How does a nanobody grip a surface where greasy side chains lie among polar groups and exposed backbone? Hydrocarbon gains from burial, while a polar group that gives up water needs another partner. The site considered here, on bacterial translation initiation factor IF-1, mixes both kinds of chemistry across strands and loops.

Target: MAKEESFKFKAKVIDCLPGANFKVKLEDNGAIVNGVISGKIRKNNIKILMDDLVEIEISPYDLSKGRITFRYK

Starting nanobody: QVQLQESGGGLVQAGGSLRLSCAASGSIGSDYIAGWYRQAPGKEREFVAAIFTGDFTIYADSVKGRFTISRDNAKNTVYLQMNSLKPEDTAVYYCAVVLIDATSTQYWGQGTQVTVSS

The two are predicted to dock like this:
């Protein structure tokens, strides 16, 4: 863990919030975290919707929100 | 406003154990993420452990297998069980809590000193 600055998880979008903010539920363990779309997602005009499967990166040094970096569907 | 207070730090010989507690001022429910961090003199703050909703946990490689994060939501308290302590674990230990709400507010404790003598 100390070797990496972030952890990557597969997650399902369970709530869409204002300002491209989301609640997501991690698939492997059911944990709920807040996420924001990454610049890559925004730059590529990828829309994130309810029930989408995404990749979220969570830094242990900022647990307040993860960064959604990829949409699987 | 949530206030966090750590306790349980102290002086211990290498190979020993300590249990840190982080008590919140009032009920924080069960929808939060908690973490432990540490900072030795002259070094940057280092991640130690975190516990997510549903009790999913992550650990820094340097403490994996020796430290266990846990919590008792009825007592609004987060714990760090530290076993097989090494001099390298000497630091001020801080707890942090992030509420899973619209603000995602993060709160920090004041820290508790842990000193491991060889």
């Amino acid at each position: 863990m100390a070797k990496e600055e972030s952890f990557k998880f597969k997650a399902k979008v369970i709530d869409c919030l204002p300002g491209a903010n989301f609640k997501v539920k991690l698939e492997d363990n059911g944990a709920i975290v807040n996420g924001v779309i990454s610049g890559k997602i925004r730059k590529n005009n990828i829309k994130i919707l309810m029930d989408d499967l995404v990749e979220i990166e969570i830094s242990p040094y900022d647990l307040s929100k993860g960064r959604i970096t990829f949409r699987y569907k | 406003q949530v206030q966090l207070q750590e306790s349980g730090g102290g002086l211990v010989q290498a190979g020993g154990s300590l249990r840190l507690s982080c008590a919140a001022s009032g009920s924080i429910g069960s929808d939060y993420i908690a973490g432990w961090y540490r900072q030795a003199p002259g070094k940057e703050r280092e991640f130690v452990a975190a516990i997510f909703t549903g009790d999913f946990t992550i650990y820094a490689d340097s403490v994996k297998g020796r430290f266990t994060i846990s919590r008792d939501n009825a007592k609004n308290t987060v714990y760090l069980q530290m076993n097989s302590l090494k001099p390298e674990d000497t630091a001020v230990y801080y707890c942090a809590v992030v509420l899973i709400d619209a603000t995602s507010t993060q709160y920090w404790g004041q820290g508790t000193q842990v000193t491991v003598s060889s």

All structures and binding effects are computed, and none is measured. Numbering is sequential along each chain, with no antibody scheme. Mutations always belong to the binder, and each round is compared with the template, the best design so far.

Round 1 changes phenylalanine 56 to leucine in CDR2 and valine 98 to isoleucine in CDR3. Phe56 rests against target Phe9, Asn29 and Ala31, and Val98 against target Leu63 and Ser64. The variant is predicted to associate less readily than the template. Leu56 loses target Ala31 and Ile98 loses target Leu63, suggesting that shape matters even among hydrophobic residues.

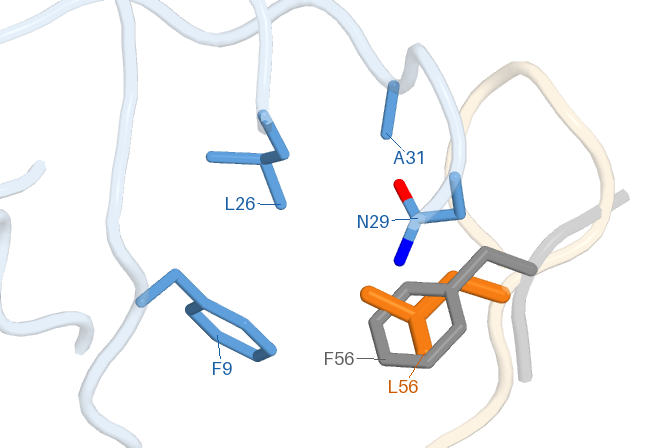
Phenylalanine 56 to leucine near target Phe9, Asn29 and Ala31, with the old side chain gray, the new one orange and target residues blue. In every panel, a dashed line is a polar contact in that particular model; the text follows the consensus of the predictions, so the two can differ.

Round 2 combines threonine 53 to leucine, phenylalanine 56 to histidine, valine 98 to threonine and aspartate 101 to histidine. Thr53 in CDR2 hydrogen-bonds to the target's Ile32 backbone, and the Asp101 backbone in CDR3 to target Asn34. The takeaway is that predicted binding deteriorates sharply. No reliable pose emerges, though added polarity at two hydrophobic contacts may contribute.

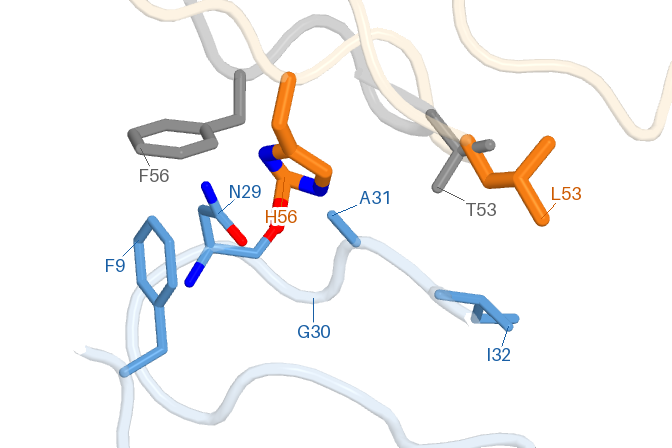
Phenylalanine 56 to histidine and threonine 53 to leucine near target Phe9, Ala31 and Ile32.

Round 3 pairs alanine 50 to tyrosine with phenylalanine 56 to leucine. Ala50, in CDR2, only grazes target Leu63. Binding-wise, the modelled variant is badly impaired. Its placement is uncertain, but Leu56 also appears in the milder loss of round 1, so the tyrosine may be too bulky.

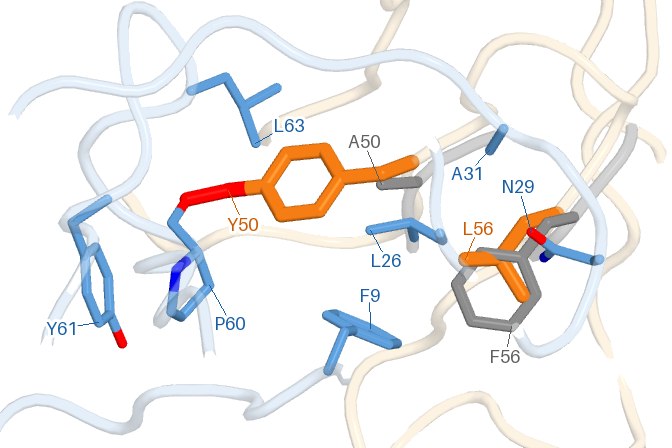
Phenylalanine 56 to leucine and alanine 50 to tyrosine near target Phe9, Pro60 and Leu63.

Round 4 makes isoleucine 33 to threonine, threonine 53 to serine, phenylalanine 56 to leucine and valine 98 to threonine. Ile33, in CDR1, shares target Leu63 with Val98. Relative to the template, this set is expected to bind far worse. The pose is unresolved, and hydroxyls on both neighbours of that leucine could make burial costly.

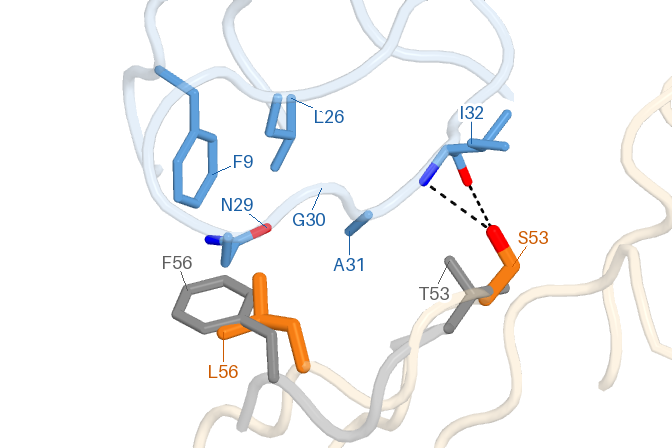
Phenylalanine 56 to leucine and threonine 53 to serine near target Phe9, Ala31 and Ile32.

Round 5 tries alanine 50 to leucine and serine 104 to valine. Ala50 scarcely reaches the target, while Ser104 in CDR3 hydrogen-bonds to target Asn34 and to the backbone of target Ser64. The variant is predicted to associate more readily and becomes the template.

Leu50 now lies against target Pro60 and Leu63, and Val104 stays against target Ser64 without the hydrogen bonds. In the framework, Tyr37 gains target Tyr61 and Phe47 gains target Phe7. Asp101 loses its backbone bond to target Asn34 but forms a salt bridge with target Lys23. Better hydrophobic filling plausibly outweighs the lost bonds, though neither mutation is tested alone.

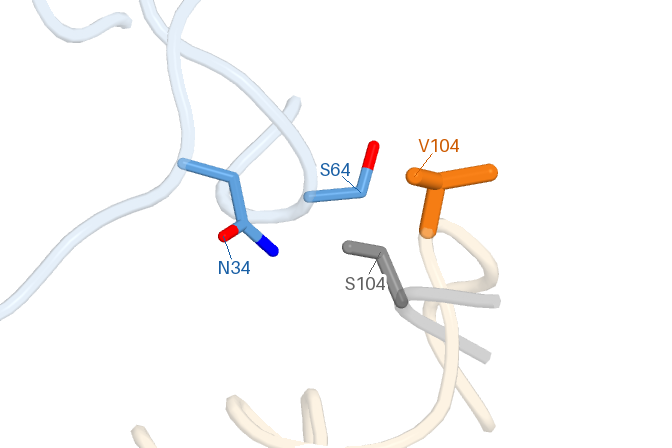
Serine 104 to valine beside target Asn34 and Ser64.

Round 6 changes phenylalanine 56 to glutamate and isoleucine 58 to leucine. In the new template Phe56 contacts target Phe9 and Asn29, and binder Ile58, in CDR2, contacts target Phe7. The upshot is a steep fall in predicted binding. No dependable pose results, but a carboxylate would be a poor partner for the target's phenyl ring.

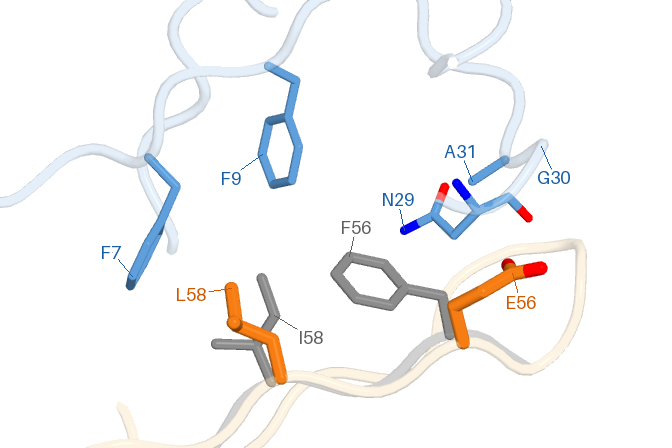
Phenylalanine 56 to glutamate and isoleucine 58 to leucine near target Phe7, Phe9 and Asn29.

Round 7 takes phenylalanine 52 to tyrosine and threonine 53 to valine. Phe52, in CDR2, covers target Ala31 and Val33, beside Thr53's bond to the target backbone. In binding terms, the prediction is much poorer. Tyr52 adds target Ile58, and Val53 contacts target Ile32 with a bond between backbones, but the framework loses its round 5 gains. The relocated hydroxyl may shift the whole binder.

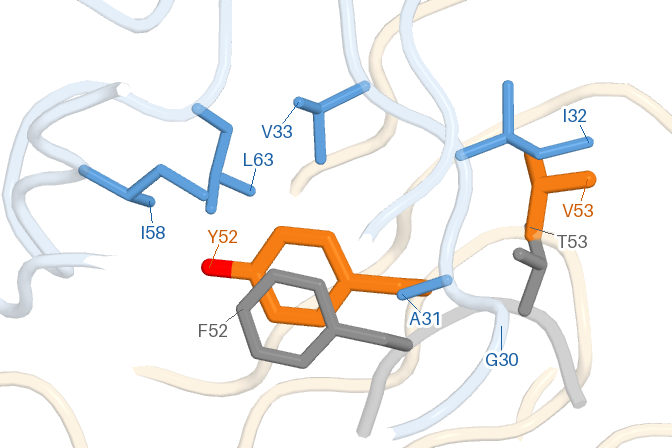
Phenylalanine 52 to tyrosine and threonine 53 to valine near target Ala31, Ile32 and Val33.

Round 8 makes leucine 50 to threonine and phenylalanine 52 to isoleucine, replacing the partners of target Pro60, Leu63, Ala31 and Val33. Against the template, the pair is expected to bind far worse. Its position is uncertain, and the smaller side chains may leave this hydrophobic patch underfilled.

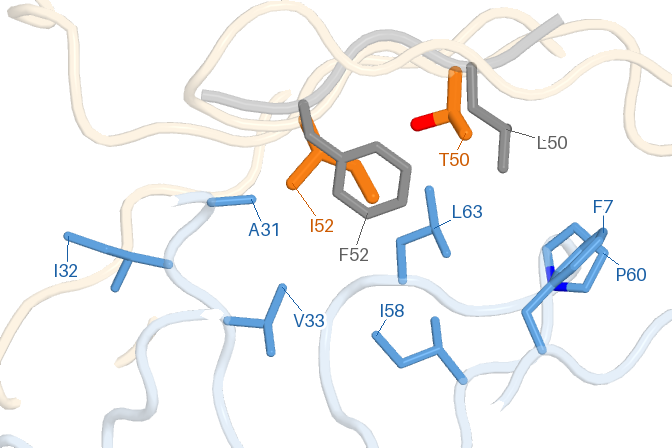
Phenylalanine 52 to isoleucine and leucine 50 to threonine near target Val33, Pro60 and Leu63.

Round 9 combines phenylalanine 56 to asparagine with isoleucine 100 to aspartate, aspartate 101 to valine and threonine 105 to aspartate in CDR3. Ile100 brushes target Lys23 and Ile32 through Asn34, Asp101 holds the salt bridge, and Thr105 has no steady partner. The variant is predicted to associate far less readily. Without a trustworthy pose, the missing ring and salt bridge are only suspects.

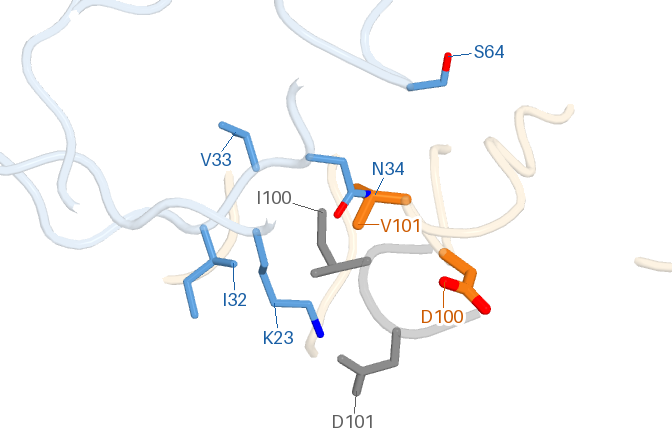
Aspartate 101 to valine and isoleucine 100 to aspartate, laid onto the earlier design's pose near target Lys23, Ile32 and Asn34.

Round 10 changes phenylalanine 52 to leucine and phenylalanine 56 to aspartate, the rings facing target Ala31, Val33 and Phe9. The takeaway is that computed binding deteriorates greatly. The binder finds no convincing placement, perhaps because CDR2 gives up so much nonpolar surface.

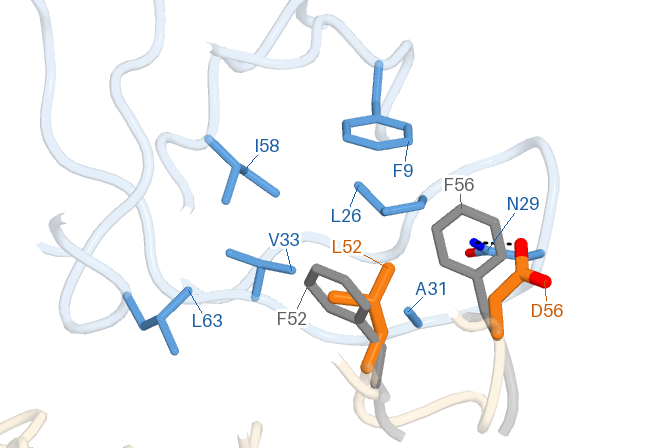
Phenylalanine 52 to leucine and phenylalanine 56 to aspartate near target Phe9, Ala31 and Val33.

Round 11 makes threonine 53 to serine, phenylalanine 56 to tyrosine, isoleucine 100 to leucine and aspartate 101 to glutamate, at positions facing target Ile32, Phe9 and Lys23. Binding-wise, the model is severely impaired. Ser53 and Tyr56 preserve the old contacts and Leu100 remains loosely engaged, but Glu101 merely skims target Lys23 and Val98 loses target Ser64. The longer acid may misplace its charge.

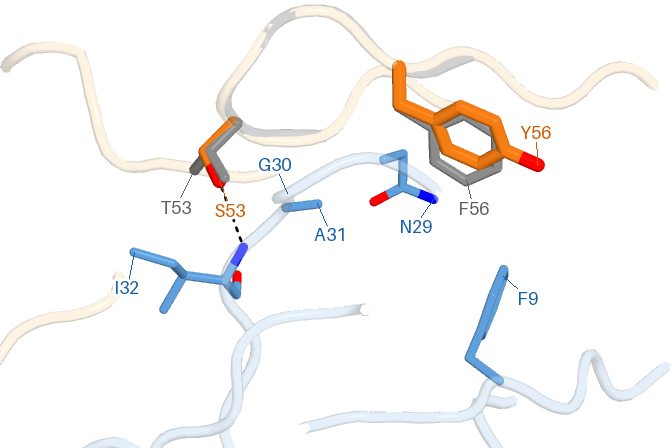
Phenylalanine 56 to tyrosine and threonine 53 to serine near target Phe9, Asn29 and Ile32.

Round 12 pairs threonine 53 to serine with isoleucine 58 to leucine, the partners of target Ile32 and Phe7. Relative to the template, it is expected to bind worse. Both contacts survive, and Ile100 settles against target Lys23 while Tyr37 loses target Tyr61. These changes do not clearly explain the loss, though its smaller size points to glutamate as the larger problem in round 6.

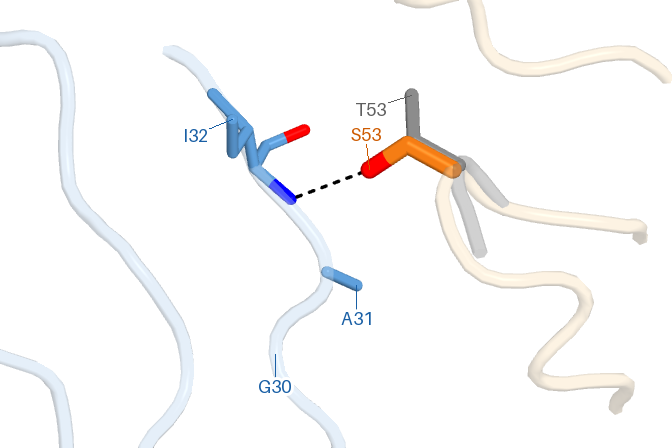
Threonine 53 to serine beside target Gly30, Ala31 and Ile32.

Round 13 tries phenylalanine 52 to tryptophan, valine 98 to aspartate, isoleucine 100 to methionine and threonine 105 to valine. Phe52 and Val98 sit against target Val33 and Leu63 respectively, while the others engage little. Predicted association is far weaker than the template's. Yet Trp52 adds target Phe9, Leu26 and Ile58, Met100 meets target Val33, and Asp98 bonds to the target's Ser64 backbone, with Val105 still free. Burying a charge beside target Leu63 may outweigh those gains.

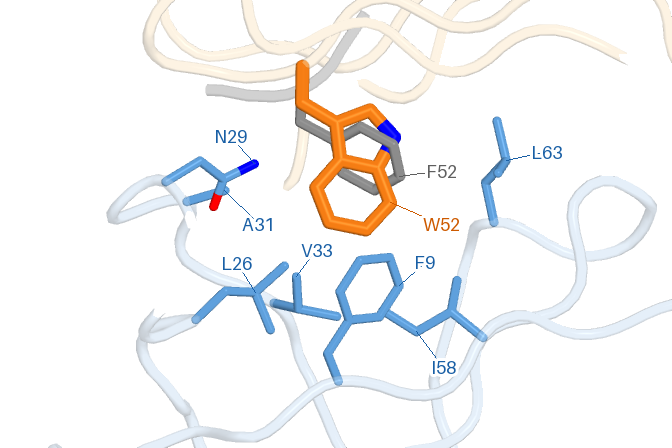
Phenylalanine 52 to tryptophan among target Phe9, Leu26, Val33 and Ile58.

Round 14 changes valine 98 to isoleucine, against target Leu63 and Ser64, and isoleucine 100 to proline, at the loose contact around target Ile32. The upshot is that predicted binding drops heavily. Ile98 keeps only target Leu63, Pro100 hardly reaches target Ile32, and binder Ile33 and Tyr37 lose target Leu63 and Tyr61 respectively. Extra bulk and a constrained backbone may distort CDR3.

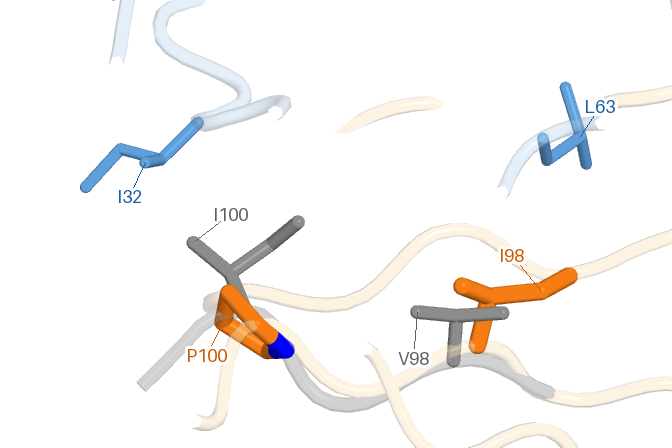
Valine 98 to isoleucine and isoleucine 100 to proline near target Ile32 and Leu63, with the old binder laid onto the new pose.

Round 15 makes phenylalanine 56 to leucine and valine 104 to tryptophan. Phe56 meets target Phe9 and Asn29, and Val104 meets target Ser64. For binding, the prediction is poorer. Trp104 extends to target Val33 and Asn34, but Leu56 loses target Phe9, which the larger CDR3 contact may not repay.

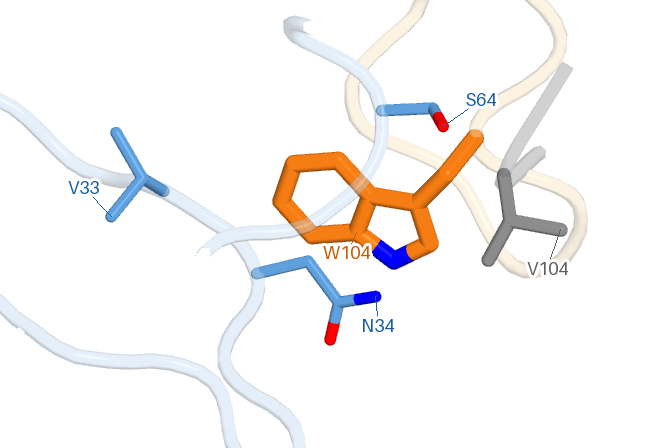
Valine 104 to tryptophan beside target Val33, Asn34 and Ser64.

Round 16 pairs isoleucine 33 to asparagine with phenylalanine 56 to leucine, removing the isoleucine from target Leu63 and the ring from target Phe9. Compared with the template, it is expected to bind far worse. Leu56 keeps the old contacts and adds target Ala31, Phe52 reaches target Leu63, and Asn33 bonds to the target's Ile32 backbone instead. That bond may be a poor exchange for hydrophobic burial.

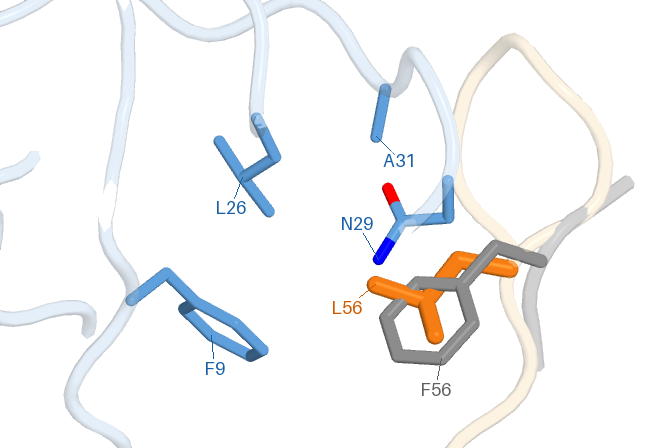
Phenylalanine 56 to leucine near target Phe9, Asn29 and Ala31.

Round 17 alters CDR3 with valine 98 to alanine, isoleucine 100 to leucine, threonine 103 to asparagine and threonine 105 to valine. Val98 contacts target Leu63 and Ser64, Ile100 is loosely engaged, and neither threonine has a steady partner. The variant is predicted to associate more readily and becomes the template.

Ala98 keeps both contacts, while Leu100 rests on target Ile32 and bonds through its backbone to target Asn34. Asn103 stays free and Val105 grazes target Ser64. Binder Ile33 gains target Val33, and Phe56 regains target Ala31. Since Leu100 makes only glancing contact in round 11, the smaller residue at 98 may let the loop settle, though no mutation is isolated.

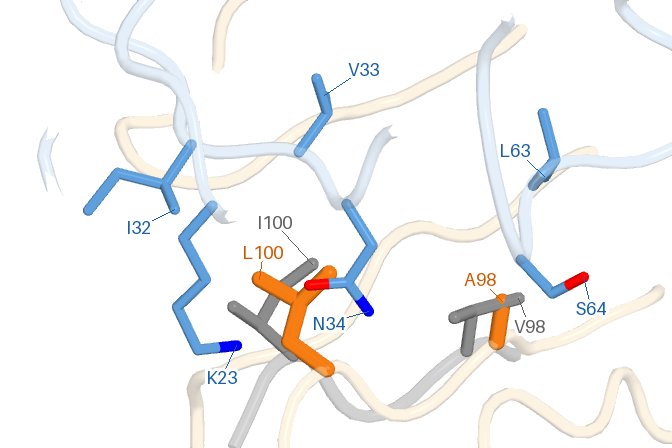
Isoleucine 100 to leucine and valine 98 to alanine near target Ile32, Asn34, Leu63 and Ser64.

The best design carries the mutations of rounds 5 and 17, has a confidently modelled interface, and is predicted to bind far better than the start.

Its sequence: QVQLQESGGGLVQAGGSLRLSCAASGSIGSDYIAGWYRQAPGKEREFVALIFTGDFTIYADSVKGRFTISRDNAKNTVYLQMNSLKPEDTAVYYCAVALLDANVVQYWGQGTQVTVSS

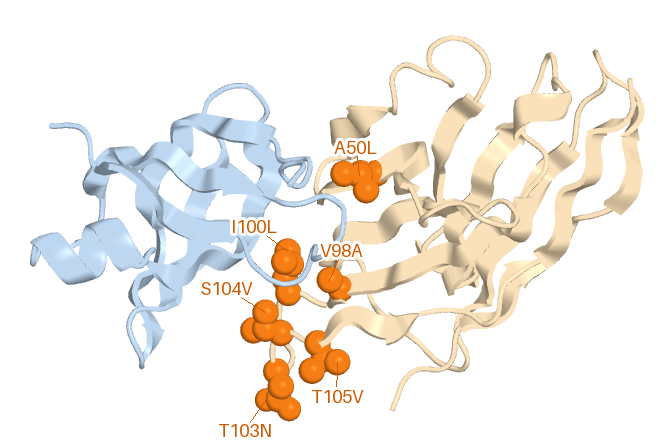
The whole final complex, target pale blue and binder pale orange, with side chains that differ from the start as orange spheres.

The predictions favor a closely fitted hydrophobic surface around target Pro60 and Leu63, with binder Ile33, a medium-sized Leu50 and a small Ala98. They favor phenylalanines at binder 52 and 56 over target Phe9, Ala31 and Val33, isoleucine at 58 against target Phe7, and compact aliphatic residues at 100 and 104. The binder's hydrogen bonds mostly address target backbone: Tyr37 to Pro60, Phe47 through its own backbone to Tyr61, Thr53 to Ile32, and Gln106 to Leu63.

Because mutations always arrive together, the warnings are inferences. The predictions argue against polar residues at binder 33, 50, 56 and 98, extra bulk at 52, 98 and 104, a large ring at 50 and proline at 100. They favor filling gaps while preserving the contacts around them.